Side-chain changes in an antibody Fv against a Butyrivibrio DUF5082 protein

The starting design is an antibody Fv that sits across helices of a DUF5082 domain-containing protein from an unclassified Butyrivibrio.

Target: MSRRSDIEHEIHSYERKIDNCERRMSRLEDIYDSMSTKRMYVESDVYEPERTYDMTFSEEFLGKLEQNSEEYQLEINNRTDTFLCNVTQFMNSIKRAIERLCEMIEEYRDRIGDLEAELDSLDDNDEY

Starting design: VH: EVQLQQSGAELVRPGALVKLSCKASGFSSTEPVTHWVKQRPEQGLELIGWINPDSGNTIYDPKFQDKASITADTSSNTAYLQLSSLTSEDTAVYYCARGSVITLLYWGQGTTLTVSS VL: DIKMTQSPSSMSASLGESVTITCKASRDIKIFLSWYQQKPWKSPKTLIYYAYLLMDGVPSRFSGSGSGQDYSLTISSLESDDTATYYCLQTYDSPYTFGSGTKLELK

Predicted complex (target, then binder):
């Protein structure tokens, strides 16, 4: 009883984490859609490489991407060459963030699968 | 429940112009982009282009740039595909699909266009 | 343009078998690949997006794998309802391109 309840609680905890990742992915997709529009107004060629966001994934990192998108939307019209490079690098950072969220979701699904298998073994014992 | 309802089948003559529609309902606004996809028999699927109605921005596959015009009416949540200078090569089923710029997640039932001389 | 090479073009398989369909991209497309199922006379249905993520309502016997240029859709424990043509789509770079399709027949 206690172990079964603990397993079910932990499964629900992972399900909430997956839901959070999916909501964050939806917000990143909205920002990407908006930035795709802004890039169309900007001619290419000159770039100033932004420091690449590293491979470390965090909720704070995702929040920074949302904030940066708002700043770029406000300032596109006068800094075309600089913003072309920055917008392109920012859009690539959004794609990397989506990749990390997909990895997290897969990890959580694997954990749920293991927990569901353990729960099934407890149900099989109930057959005695 | 999300739905994409496409306009009915069309039978038209070569050289004509046709406007197909795709009305969305039940979407929460997180999937604002409508893509249009062509399927000729035995030719598979081809992306025509897409529209983000929030910005009015459209993108076309180069093969369709002179053939297709994609528009949207945000008040009716409807996207449109206009095809011009129709030939027998335009005979196909046309699908709309809804998602983001980088995802096609929900599909309409398709509209059959037949161009017959 | 990114070319998507899908294989096999058609296949037959028996109930309960595990089948794998592949797509090869001409360039690295990361996770920006999706899989669609289309039954005769029906519209496409999204199975998988971002290479791995199962669309709501899609049975867990469908799975996606791969990275870089090589991607696979696996159907474990084939059911009769799985008879369809399967397409991949890359959305890494414009213009977005579909694979040519894999027709899966039961037998």
């Amino acid at each position: 009883m206690s172990r079964r309840s603990d397993i079910e609680h932990e499964i629900h905890s992972y399900e909430r984490k997956i839901d959070n990742c999916e909501r964050r992915m939806s917000r990143l997709e909205d920002i990407y859609d908006s930035m795709s529009t802004k890039r169309m107004y900007v001619e290419s060629d000159v770039y100033e490489p932004e420091r690449t966001y590293d491979m470390t994934f965090s909720e704070e990192f995702l929040g920074k991407l949302e904030q940066n998108s708002e700043e770029y939307q406000l300032e596109i019209n006068n800094r075309t060459d600089t913003f072309l490079c920055n917008v392109t690098q920012f859009m690539n950072s959004i794609k990397r963030a989506i990749e990390r969220l997909c990895e997290m979701i897969e990890e959580y699904r694997d954990r749920i699968g293991d927990l569901e298998a353990e729960l099934d073994s407890l149900d099989d014992n109930d057959e005695y | 429940e999300v739905q994409l309802q496409q306009s009915g089948a069309e039978l038209v003559r070569p050289g004509a112009l046709v406007k197909l529609s795709c009305k969305a309902s039940g979407f929460s606004s997180t999937e604002p982009v409508t893509h249009w996809v062509k399927q000729r028999p035995e030719q598979g699927l081809e992306l025509i282009g897409w529209i983000n109605p929030d910005s009015g921005n459209t993108i076309y596959d180069p093969k369709f740039q002179d053939k297709a015009s994609i528009t949207a009416d945000t008040s009716s949540n409807t996207a449109y595909l206009q095809l011009s200078s129709l030939t027998s090569e335009d005979t196909a089923v046309y699908y709309c699909a809804r998602g983001s710029v980088i995802t096609l997640l929900y599909w309409g039932q398709g509209t059959t266009l037949t161009v017959s001389s | 343009d990114i070319k998507m090479t899908q294989s096999p073009s058609s296949m037959s398989a028996s109930l309960g078998e595990s089948v794998t369909i592949t797509c090869k991209a001409s360039r690295d497309i990361k996770i920006f690949l999706s899989w669609y199922q289309q039954k005769p006379w029906k519209s496409p249905k999204t199975l998988i997006y971002y290479a791995y993520l199962l669309m709501d309502g899609v049975p867990s016997r469908f799975s996606g794998s791969g990275s870089g240029q090589d991607y696979s859709l696996t159907i474990s424990s084939l059911e009769s309802d799985d008879t369809a043509t399967y397409y991949c789509l890359q959305t890494y770079d414009s213009p977005y391109t579909f694979g040519s399709g894999t027709k899966l027949e039961l037998k």

Residues are numbered sequentially along each chain. The heavy-chain CDR-H3 loop rests on target Glu29, Tyr32 and Asp33, while CDR-H2 covers Thr37 and Met40. The light-chain loops lie along target Lys95 to Glu106 and reach across to Met25 and Glu29. All structures and changes in binding described here are predictions, not measurements.

1. With heavy-chain p.Thr58Val, the modelled interface is essentially unchanged. The CDR-H2 threonine only grazes target Met40, and valine makes no lasting contact, so little seems to be at stake. The starting design remains the running best.

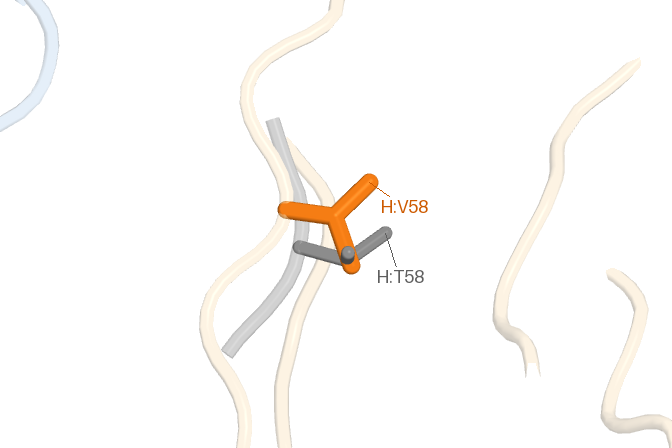
Heavy-chain p.Thr58Val, with the old side chain gray and the new one orange; target residues, blue in close-ups, are too distant to appear here. Throughout, dashed lines are the polar contacts of just the one model drawn; the discussion ignores those that don't recur across predictions.

2. Light-chain p.Leu54Arg leaves the modelled interface much as it was and is not kept. Either side chain at this CDR-L2 position merely brushes target Arg109, perhaps too lightly for the added charge to matter.

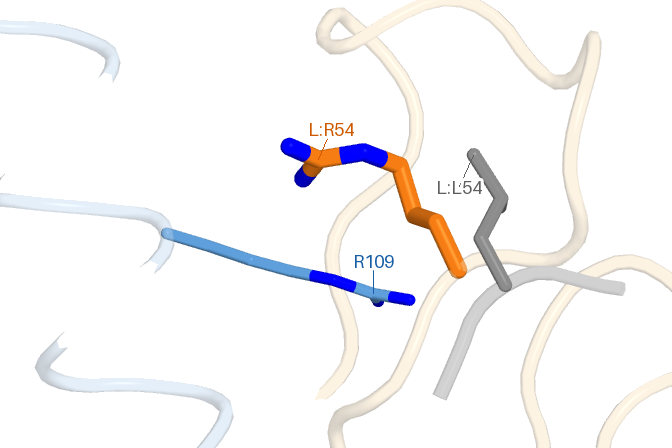
Light-chain p.Leu54Arg beside target Arg109.

3. With light-chain p.Tyr50Arg, the modelled interface deteriorates sharply. The CDR-L2 tyrosine lies against target Met25, Glu29, Ile98 and Cys102 and hydrogen-bonds to Glu29, whereas the variant cannot be placed reliably. Arginine could in principle pair with the glutamate, but probably cannot replace a ring on this largely nonpolar patch.

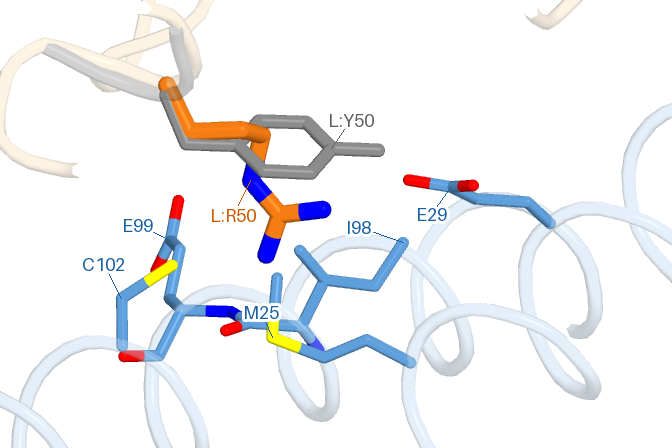
Light-chain p.Tyr50Arg overlaid on the earlier pose, with target Met25, Glu29, Ile98, Glu99 and Cys102.

4. Light-chain p.Tyr50Glu also makes the modelled interface deteriorate greatly, leaving the binding arrangement uncertain. Glutamate would bring negative charge near target Glu29. That both charges fare badly suggests the site needs the tyrosine's neutral, aromatic surface.

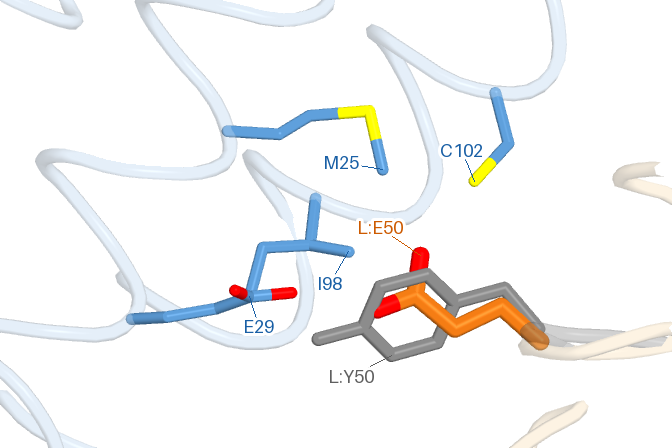
Light-chain p.Tyr50Glu overlaid on the earlier pose, with target Met25, Glu29, Ile98 and Cys102.

5. Heavy-chain p.Asn52Asp brings a large deterioration in the modelled interface. The CDR-H2 asparagine lightly touches target Asp33, and the variant has no dependable placement. Since the two side chains are nearly the same shape, repulsion between aspartates is a likely cause.

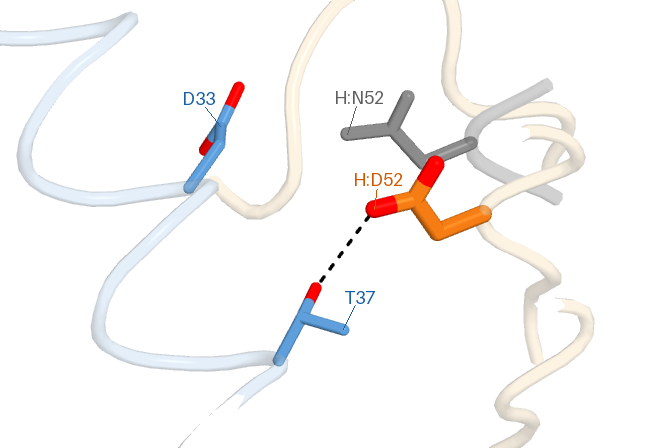
Heavy-chain p.Asn52Asp near target Asp33 and Thr37.

6. After light-chain p.Phe32Val, the modelled interface deteriorates severely. The CDR-L1 phenylalanine rests on target Lys95; with valine, how the Fv sits is unclear. A short, branched side chain presumably cannot cover the lysine's hydrocarbon stem as the ring does.

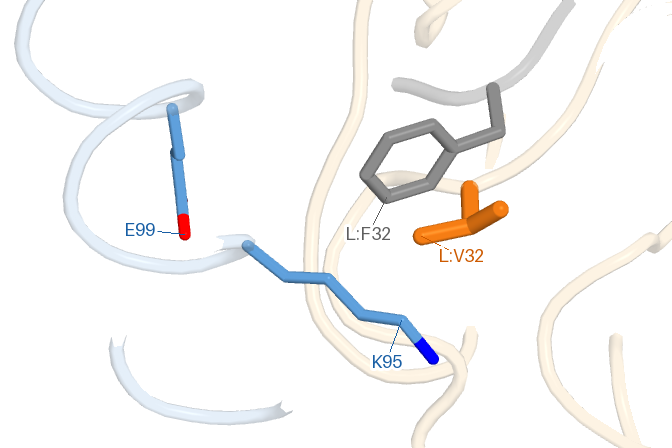
Light-chain p.Phe32Val with target Lys95 and Glu99.

7. Under heavy-chain p.Thr30Ser, the modelled interface holds about level, and threonine stays. This CDR-H1 residue skims target Ser26 and Asp30, while serine skims only Ser26, so the methyl group appears to contribute little.

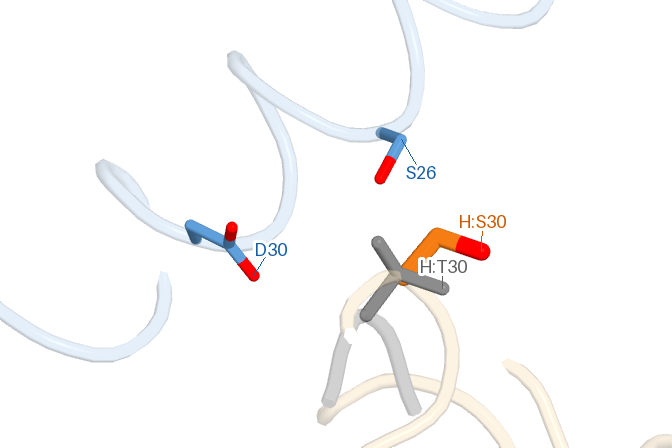
Heavy-chain p.Thr30Ser beside target Ser26 and Asp30.

8. Heavy-chain p.Thr103Tyr causes the modelled interface to deteriorate steeply. The CDR-H3 threonine just reaches target Glu29, and no trustworthy pose emerges with tyrosine. So slight a contact does not explain the loss, though the bulky ring may crowd or reshape the loop.

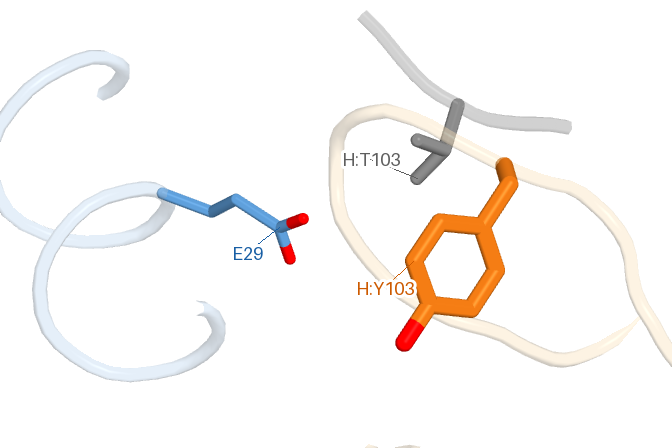
Heavy-chain p.Thr103Tyr near target Glu29.

9. With light-chain p.Ile31Val, the modelled interface deteriorates. The CDR-L1 isoleucine nestles against target Ile98, Glu99 and Cys102. Valine, one carbon smaller, keeps Glu99 and Cys102 but misses Ile98, and that lost hydrophobic contact plausibly accounts for the result.

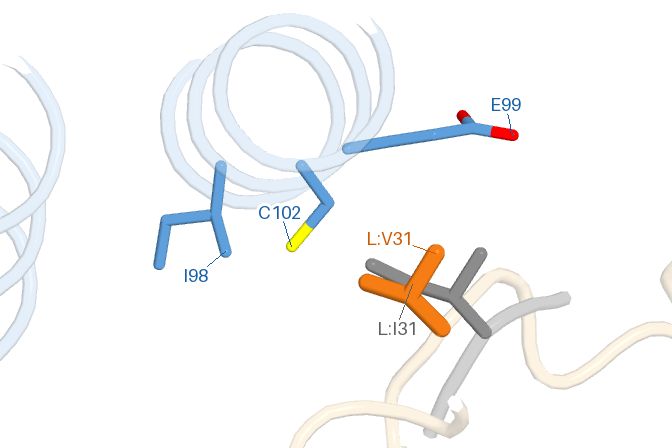
Light-chain p.Ile31Val with target Ile98, Glu99 and Cys102.

10. Heavy-chain p.Asn57Gln makes no appreciable difference to the modelled interface and is set aside. The CDR-H2 asparagine contacts target Thr37 and Met40. The longer glutamine keeps Thr37 and exchanges Met40 for Tyr41, apparently an even trade.

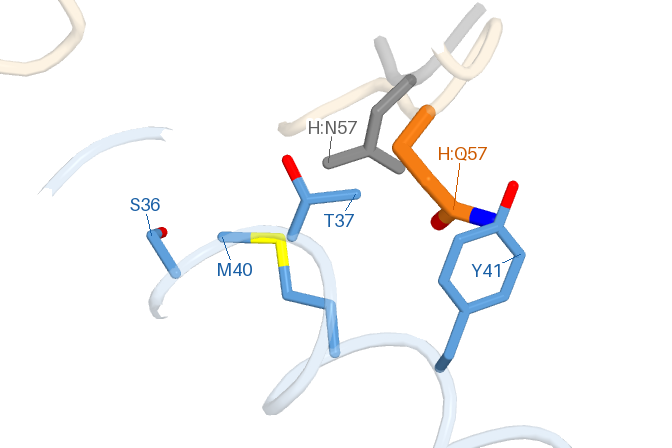
Heavy-chain p.Asn57Gln among target Ser36, Thr37, Met40 and Tyr41.

11. With heavy-chain p.Asn57Gly, the modelled interface improves, and the variant becomes the running best. Packing against target Thr37 and Met40 gives way to faint contact with these and Tyr41, so contacts alone do not explain the gain. Glycine may let the loop relax in a way neither amide allows.

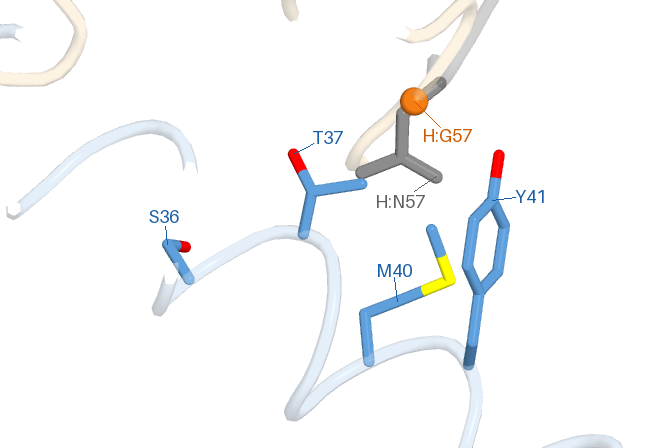
Heavy-chain p.Asn57Gly among target Ser36, Thr37, Met40 and Tyr41.

12. When light-chain p.Lys30Glu is added to the running best, the modelled interface deteriorates greatly. The CDR-L1 lysine lies against target Glu99, but the variant's position is unresolved. Reversing the charge probably turns an attraction into a repulsion.

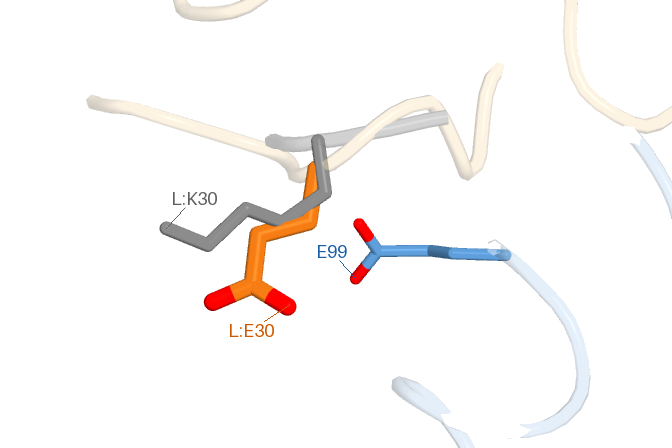
Light-chain p.Lys30Glu overlaid on the earlier pose, with target Glu99.

13. Light-chain p.Ile31Leu produces a severe deterioration in the modelled interface. The isoleucine's fit against target Ile98, Glu99 and Cys102 gives way to an uncertain pose. Leucine has the same size but branches farther out; together with the valine result, this suggests that both shape and reach matter.

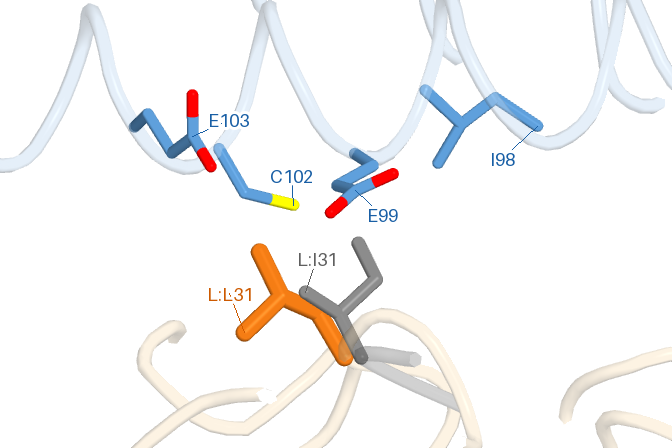
Light-chain p.Ile31Leu with target Ile98, Glu99, Cys102 and Glu103.

14. Following heavy-chain p.Ile102Leu, the modelled interface improves, and the change joins heavy-chain Gly57 in the running best. Both isomers at this CDR-H3 position press on target Tyr32, while light-chain Tyr92 gains packing against target Lys95. Leucine's shape may help the neighboring loops settle.

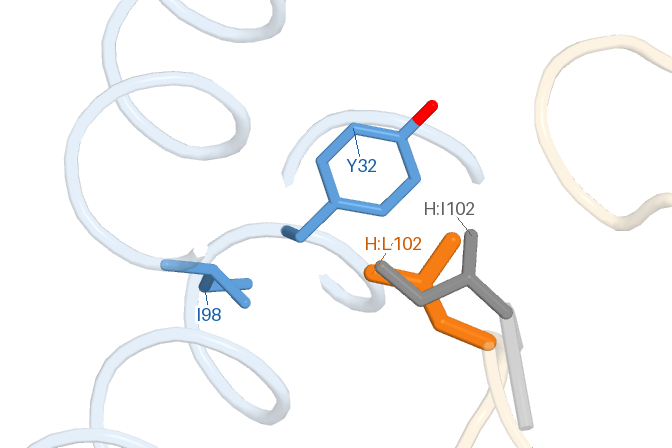
Heavy-chain p.Ile102Leu beside target Tyr32 and Ile98.

15. With heavy-chain p.Glu31Lys, the modelled interface improves, and the change is carried forward. The CDR-H1 glutamate has no stable target contact. Lysine forms salt bridges with target Glu29 and Asp30, hydrogen-bonds to the side chain and backbone of Ser26, and lies against Ser26 and Glu29. Elsewhere, heavy-chain Val101 regains a backbone hydrogen bond to target Asp33, and heavy-chain Leu102 reaches target Lys95. Heavy-chain Thr30 loses its packing with target Ser26, and heavy-chain Asn52 its packing and hydrogen bond with target Asp33. Matching the acidic patch with a positive charge seems to outweigh these losses.

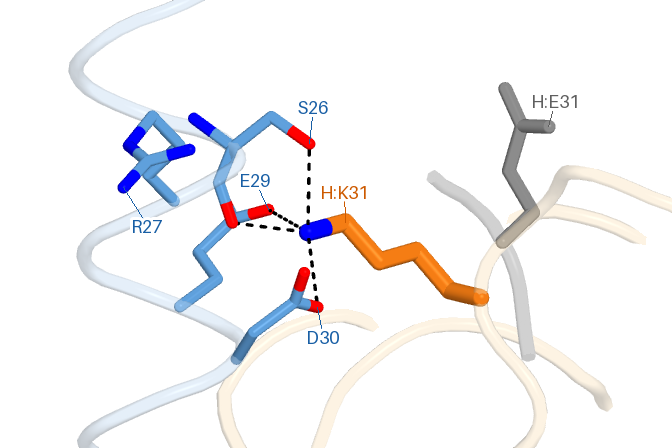
Heavy-chain p.Glu31Lys with target Ser26, Arg27, Glu29 and Asp30.

16. Heavy-chain p.Leu102Thr makes the modelled interface deteriorate sharply. Leucine spans target Tyr32 and Lys95, whereas threonine reaches only Tyr32. Light-chain Tyr92 picks up packing against target Lys95, but heavy-chain Lys31 loses its hydrogen bonds and packing with target Ser26. The smaller, polar residue probably fills the site poorly and shifts the Fv.

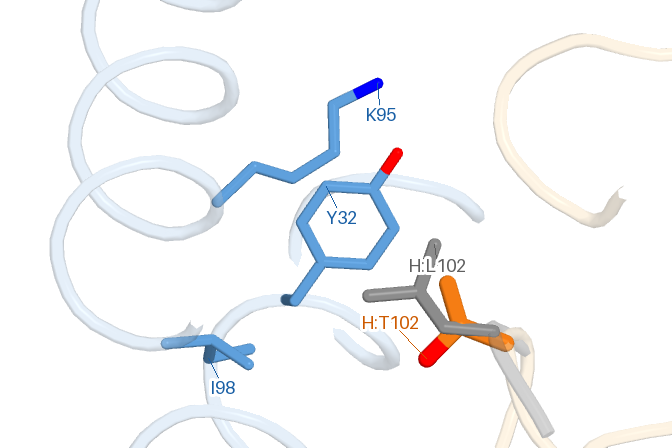
Heavy-chain p.Leu102Thr with target Tyr32, Lys95 and Ile98.

17. After heavy-chain p.Lys31Tyr, the modelled interface deteriorates. The salt bridges to target Glu29 and Asp30 and the hydrogen bonds to Ser26 disappear, and tyrosine, like the original glutamate, finds no steady partner. This supports the inference that positive charge suits the position.

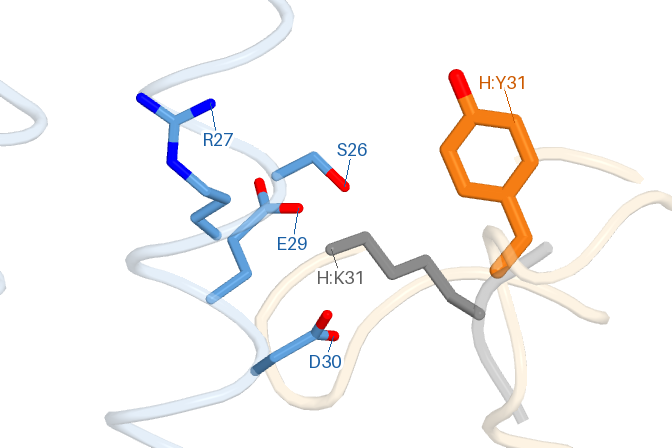
Heavy-chain p.Lys31Tyr with target Ser26, Arg27, Glu29 and Asp30.

The best design overall carries heavy-chain p.Glu31Lys + p.Asn57Gly + p.Ile102Leu, with the light chain unaltered. Its interface is modelled with confidence, and its predicted binding is far better than that of the starting design.

Final design: VH: EVQLQQSGAELVRPGALVKLSCKASGFSSTKPVTHWVKQRPEQGLELIGWINPDSGGTIYDPKFQDKASITADTSSNTAYLQLSSLTSEDTAVYYCARGSVLTLLYWGQGTTLTVSS VL: DIKMTQSPSSMSASLGESVTITCKASRDIKIFLSWYQQKPWKSPKTLIYYAYLLMDGVPSRFSGSGSGQDYSLTISSLESDDTATYYCLQTYDSPYTFGSGTKLELK

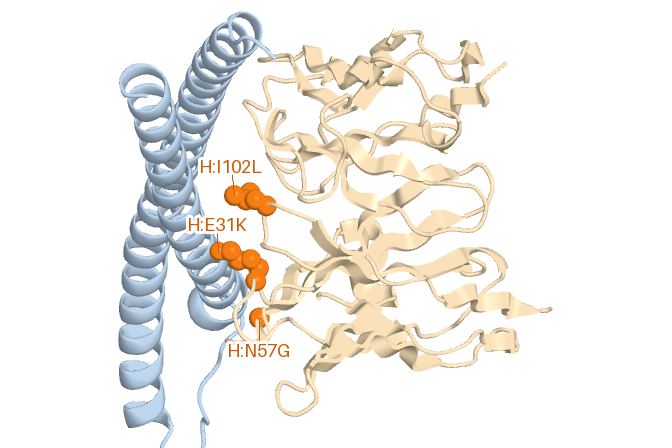
The whole final complex, with the target pale blue, the binder pale orange and the side chains that differ from the start as orange spheres.

Against this target, the predictions favor closely fitted nonpolar side chains bordered by complementary charge. Light-chain Tyr50 supplies a ring for target Met25, Ile98 and Cys102 and a hydrogen bond for Glu29. Light-chain Ile31 fits against target Ile98, Glu99 and Cys102, and light-chain Phe32 covers target Lys95. Heavy-chain position 102 does best with leucine, spanning target Tyr32 and Lys95, and heavy-chain position 57 with glycine. Lysine is favored at heavy-chain position 31, facing target Glu29 and Asp30, and at light-chain position 30, facing target Glu99.

The predictions disfavor acidic side chains near target Glu29, Asp30, Asp33 or Glu99, loss of the rings at light-chain positions 32 and 50, and even conservative replacements of light-chain Ile31. They also argue against a small polar residue at heavy-chain position 102 or a bulky ring next to it at 103.